# Fitting a minibinder to an acidic, partly oily surface

How do you cover a hydrophobic patch when it is surrounded by carboxylates that prefer to stay in water? That was the problem posed by this site on a conserved protein from Methanothermobacter, where a helix, strands and loops faced a helical minibinder of 91 residues.

Target sequence: MLSDDKAALYVTGDSLSERALENLMDVIDDRVELEVVNVLEKPWLARERGIIAIPTLERLNPGPERRVIGDLSDADALRRFLGI

Starting binder: SEELRAGIRRARDNAISLLRIVEKSIEEHGPEAPVAGLLQRAFQHIVKKVLEMPVSEKIREKAKELLKKAEKITTLKELADLIKELIEALA

A model of the two together, with the target as the first chain:
Amino acid sequence: MLSDDKAALYVTGDSLSERALENLMDVIDDRVELEVVNVLEKPWLARERGIIAIPTLERLNPGPERRVIGDLSDADALRRFLGI
Amino acid sequence: SEELRAGIRRARDNAISLLRIVEKSIEEHGPEAPVAGLLQRAFQHIVKKVLEMPVSEKIREKAKELLKKAEKITTLKELADLIKELIEALA
Repeated sequence: MLSDDKAALYVTGDSLSERALENLMDVIDDRVELEVVNVLEKPWLARERGIIAIPTLERLNPGPERRVIGDLSDADALRRFLGI
Repeated sequence: SEELRAGIRRARDNAISLLRIVEKSIEEHGPEAPVAGLLQRAFQHIVKKVLEMPVSEKIREKAKELLKKAEKITTLKELADLIKELIEALA
């Protein structure tokens, strides 16, 4: 039902990126389709999308991208950002 | 208890979400591609959360087994298989 919401998490292999993914996984469920983008592997995607800080969580659907930078440690703020 | 059942359902849902991420990476890079440490640690995080709950001995032993196996995997396919084992154990 809500699984058509999409987000991208832009990461490297660093510890801050690992914490961000862990915190994100604690919050999301089947309402959000999550893409994980390694910017060292795909620097062109970060460039094309204007990602200048890592980690960054970007909401891709339904509207304009919105972004949150950092380790995503505030679960309530994260749920509000994602609309879940 | 109701809290335990909710926690198990939460862990299962997290594992399903991680499996989708890993399967997308398999589509992009192939099943034999090296597993990224970030994804391996995300799986271990989920399994550790299961072990923090008062789960049955059957689930506890499977979760411990999966943590050990997770230390030894090298490919995306191997990670996907472990995630599927966890999902099944929490069904």

The structures and binding outcomes here were all computed, with no experimental measurements behind them.

## E28Y and R41Y

The E28Y and R41Y variant was predicted to associate less readily than the starting design. Binder Glu28 and Arg41 had formed salt bridges with target Lys42 and Glu18, respectively. Tyrosines could supply neither charge, a plausible cost, but no reliable pose emerged.

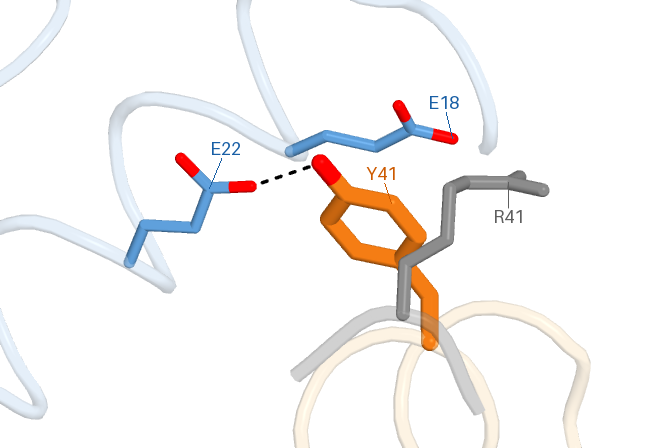
R41Y near target Glu18 and Glu22, with the old side chain gray, the new one orange and target residues blue. These views use one predicted model apiece and draw its polar contacts as dashes; the text follows the consensus of the predictions, so the two can differ.

## H45Y

Grafting H45Y onto the starting design loosened its predicted grip. Binder His45 had rested against target Glu22 and Asp26, hydrogen bonding to the latter. Tyrosine may have been too bulky, though its placement was uncertain.

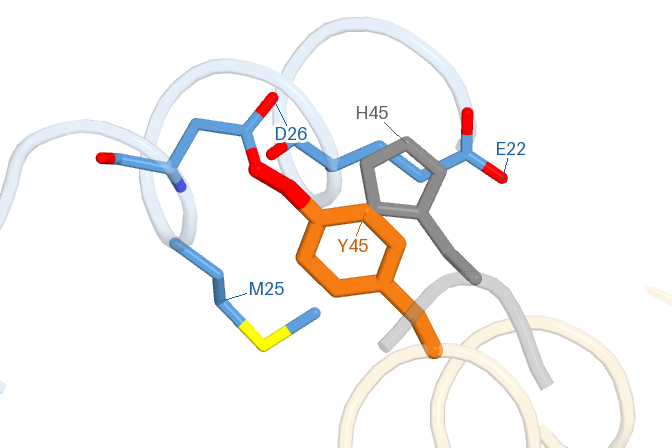
H45Y with target Glu22, Met25 and Asp26.

## E28L

As far as predicted binding went, E28L was detrimental. The modelled complex was unreliable, but leucine could not replace the salt bridge from binder Glu28 to target Lys42, suggesting that this charge pair mattered by itself.

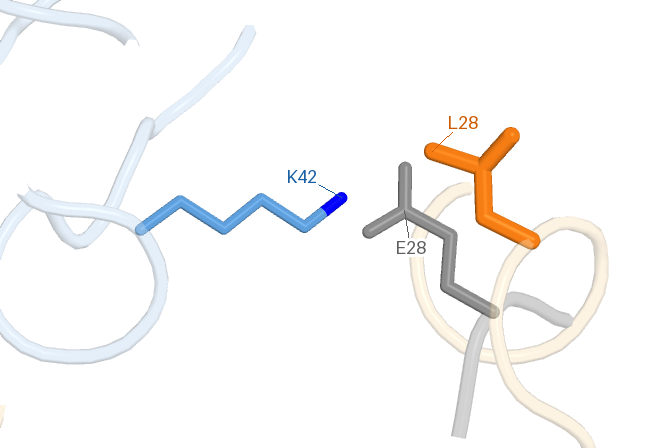
E28L beside target Lys42.

## D13V

The D13V variant was predicted to associate more readily than the start and became the best design so far. Asp13, on the binder's first helix, had made no lasting target contact, whereas valine lay against target Asp29. Removing a negative charge near this acidic loop probably helped too.

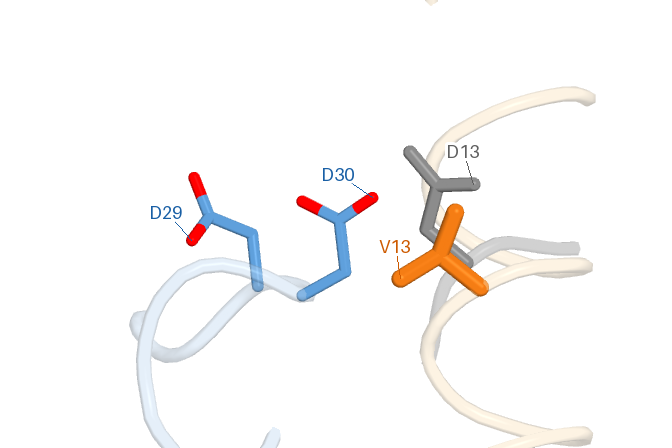
D13V with target Asp29 and Asp30.

## I21M and H29E

Adding I21M and H29E left the predicted grip about the same, and neither was kept. Binder Met21 covered target Leu34 and Val36 as isoleucine had, while binder Glu29 traded a hydrogen bond to target Glu41 for a close approach of like charges. New packing of binder Ala42 and Ile46 against target Met25 may have offset that repulsion.

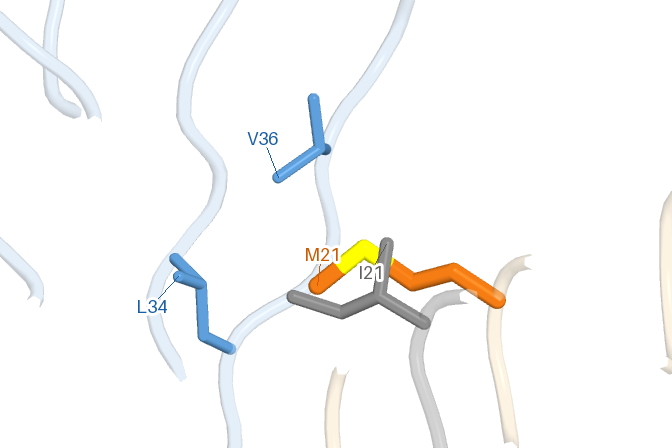
I21M with target Leu34 and Val36.

## R41M

For modelled binding, R41M was strongly detrimental. Arg41, on the binder's second helix, had both leaned on target Glu18 and paired with its charge. Neither methionine nor the earlier tyrosine variant gave a trustworthy pose, suggesting that bulk could not substitute for the salt bridge.

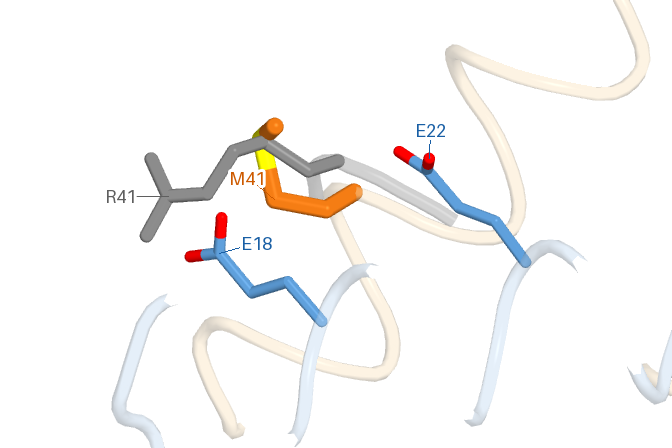
R41M with target Glu18 and Glu22.

## N14G

The N14G variant was predicted to associate far more readily than the best design so far, and the mutation was carried forward with D13V. Binder Asn14 had touched target Met25 and hydrogen bonded to its backbone. Glycine only grazed that methionine, but binder Ser17, Leu18 and Ile46 now closed around it. Removing the side chain apparently let both helices settle more snugly, outweighing the loss of that hydrogen bond and another between binder His29 and target Glu41.

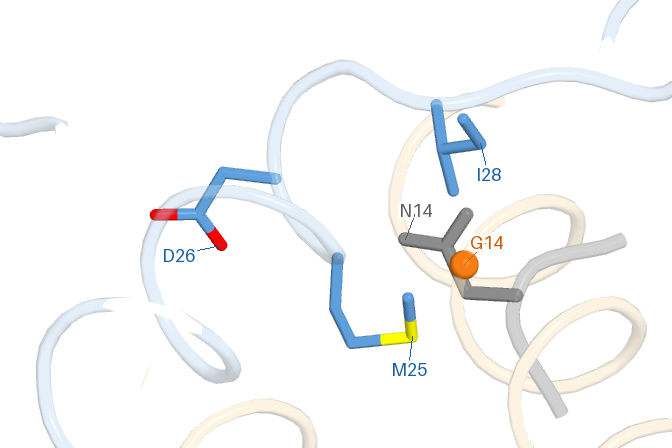
N14G with target Met25, Asp26 and Ile28.

## I21Q and K49H

Grafting I21Q and K49H onto the best design so far greatly loosened its predicted grip. Binder Ile21 had covered target Leu34 and Val36, and binder Lys49 had formed a salt bridge with target Asp26. Glutamine is a polar partner for oily residues and histidine is mostly uncharged, so either could have been responsible. No dependable pose was available to clarify this.

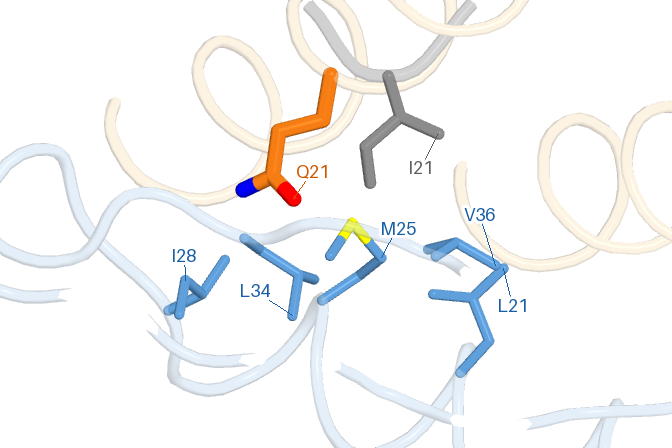
I21Q, laid onto the earlier design's pose, with target Leu21, Met25, Ile28, Leu34 and Val36.

## L38Q

In terms of predicted binding, L38Q was detrimental. Leu38, on the binder's second helix, had nestled among target Val11, Ser17, Glu18 and Leu21. Glutamine retained only the Glu18 contact, presumably because its amide suited this partly hydrophobic pocket poorly.

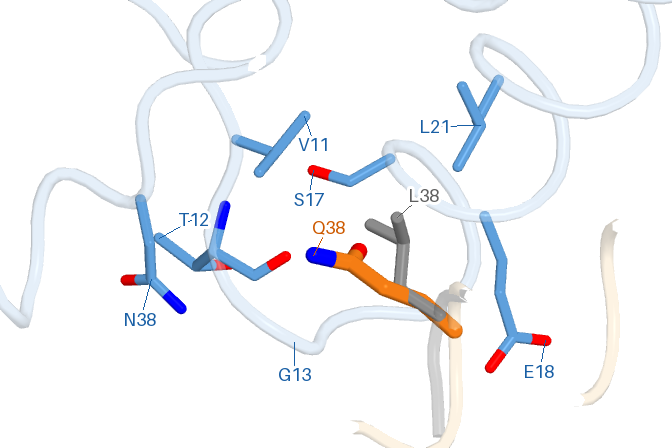
L38Q with target residues including Val11, Ser17, Glu18 and Leu21.

## R20Y

The R20Y variant was expected to associate less readily than the best design so far. Binder Arg20 had only brushed target Asp30. Tyrosine lay against target Glu33 and hydrogen bonded to it, but binder Lys24 lost its salt bridge to that same residue. The new contact may not have repaid the lost bridge and positive charge.

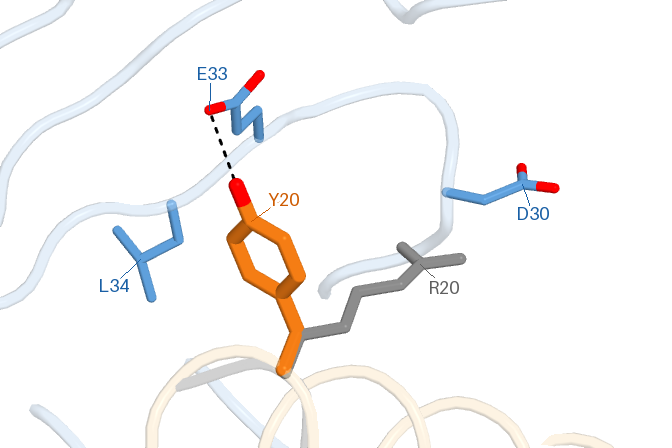
R20Y with target Asp30, Glu33 and Leu34.

## G14W

Introducing G14W loosened the predicted grip sharply. Binder Trp14 contacted target Met25 and Asp26 and restored the backbone hydrogen bond that asparagine had made. However, binder Ser17, Leu18 and Ile46 all lost hold of target Met25. Like asparagine, tryptophan seemed to make its own contacts at its neighbors' expense.

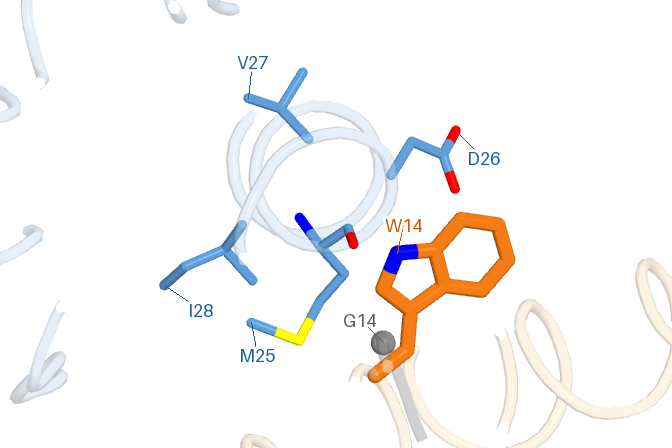
G14W with target Met25, Asp26, Val27 and Ile28.

## I59V and K64E

As far as computed binding went, I59V and K64E together were roughly neutral, and they were not kept. Both sat on the binder's third helix, with no persistent target contact before or after.

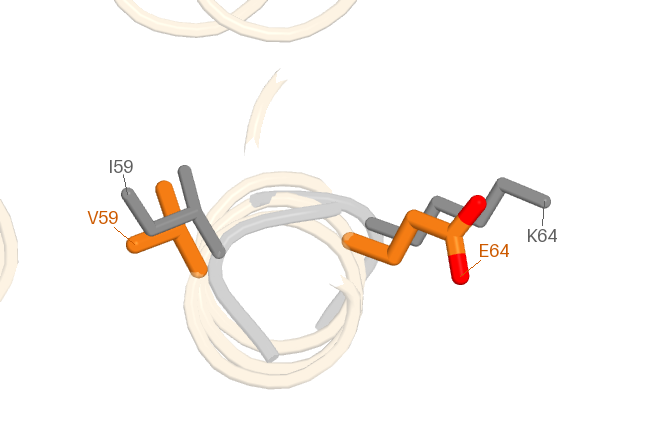
I59V and K64E, with no target residue close enough to draw.

## S17V and I21V

The S17V and I21V variant was predicted to associate more readily and became the best design so far. Binder Ser17 had touched only target Met25, whereas valine also reached Ile28, Asp30 and Leu34. Binder Val21 preserved the contacts with target Leu34 and Val36.

Elsewhere, binder Val13 reached target Asp30, binder Arg20 hydrogen bonded to that residue's backbone, and binder His29 regained its bond to target Glu41. Broader nonpolar packing by Val17 was a plausible explanation, but neither mutation was tested alone.

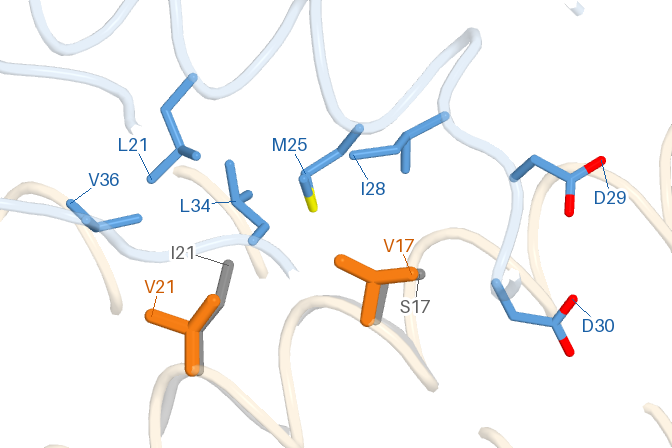
S17V and I21V with target residues including Met25, Ile28, Asp30, Leu34 and Val36.

## H45K

Grafting H45K onto the best design so far weakened its predicted hold. Lysine still touched target Glu22 but lost histidine's packing and hydrogen bond with target Asp26, and binder Ile46 slipped off target Met25. Together with H45Y, this suggested that histidine's shape mattered more than simply offering these acids a positive charge.

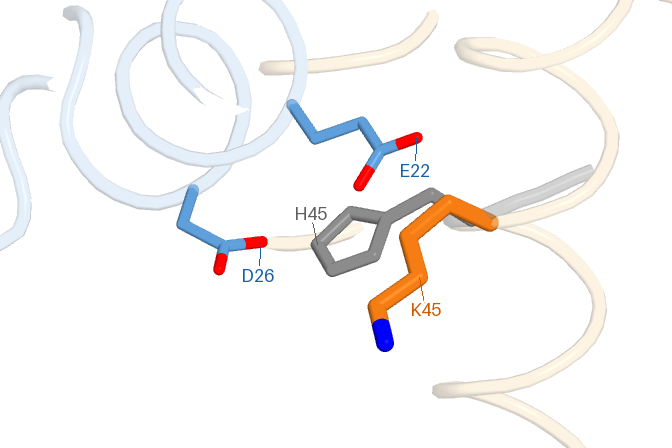
H45K with target Glu22 and Asp26.

## R20E

For predicted binding, R20E was detrimental. The hydrogen bond from binder Arg20 to the backbone of target Asp30 disappeared, and glutamate only skimmed target Val32. As with tyrosine, giving up a positive charge beside this acidic stretch probably hurt.

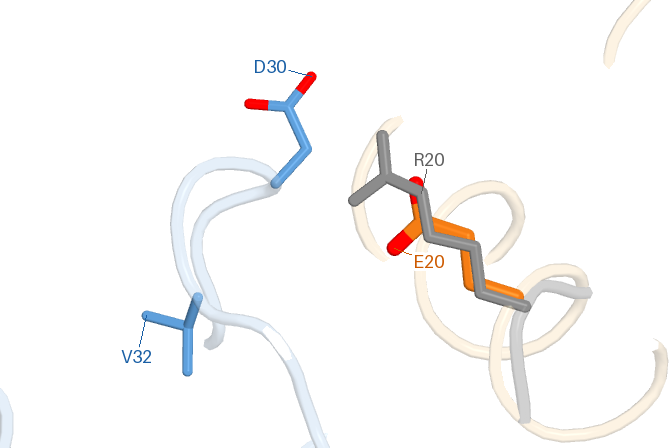
R20E with target Asp30 and Val32.

## L18Y

The L18Y variant was predicted to associate far less readily than the best design so far. Tyrosine still contacted target Met25, as leucine had. However, binder Val17 exchanged its contact with target Leu34 for one with Asp29, and binder Arg20 lost its hydrogen bond to target Asp30. The larger ring may have nudged the first helix out of place.

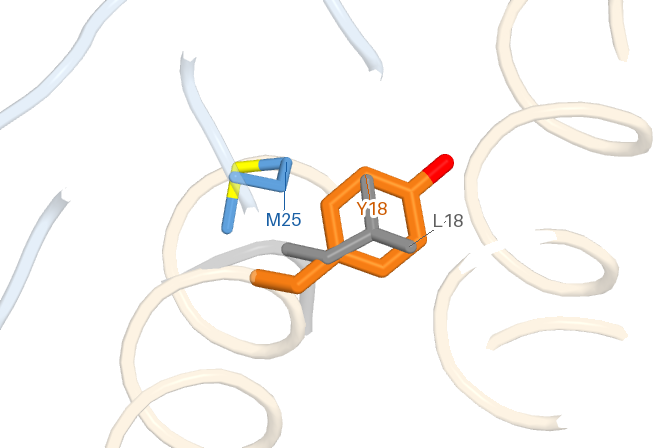
L18Y beside target Met25.

## What this target wants from a binder

The best design overall carried D13V, N14G, S17V and I21V. It was predicted to bind far better than the start, with a confidently modelled interface.

Final binder: SEELRAGIRRARVGAIVLLRVVEKSIEEHGPEAPVAGLLQRAFQHIVKKVLEMPVSEKIREKAKELLKKAEKITTLKELADLIKELIEALA

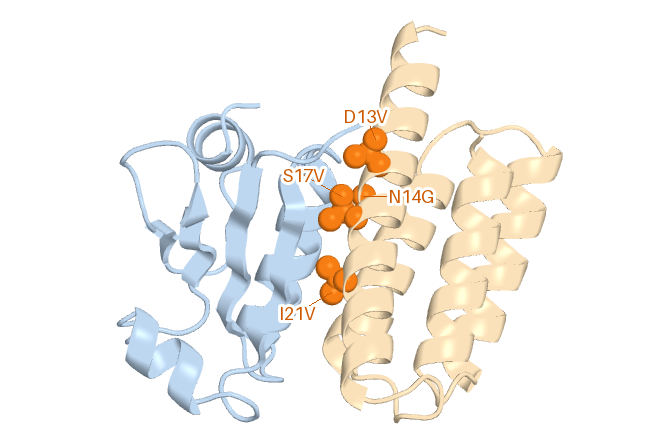
The final complex, with the target pale blue, the binder pale orange and side chains that differ from the start as orange spheres.

On the binder's first helix, the predictions favored compact nonpolar residues: Val13 against the acidic loop, Val17 and Leu18 around target Met25, and an oily side chain at position 21 over target Leu34 and Val36. Glycine at binder position 14 apparently made room for this packing. On the second helix, Leu38 and Ala42 covered target Leu21, while Ile46 met target Met25.

Around that core, the predictions favored specific polar partners: binder Arg41 for target Glu18, binder Glu28 for target Lys42, binder His45 for target Asp26, and binder Arg20 for the backbone of target Asp30. Binder Lys24 and His29 added links to target Glu33 and Glu41.

The models argued against bulky rings at binder positions 14 and 18, a polar replacement for Leu38, and swapping out Arg20, Glu28, Arg41 or His45. They also cautioned against judging a side chain by its own contacts without checking what its neighbors lost.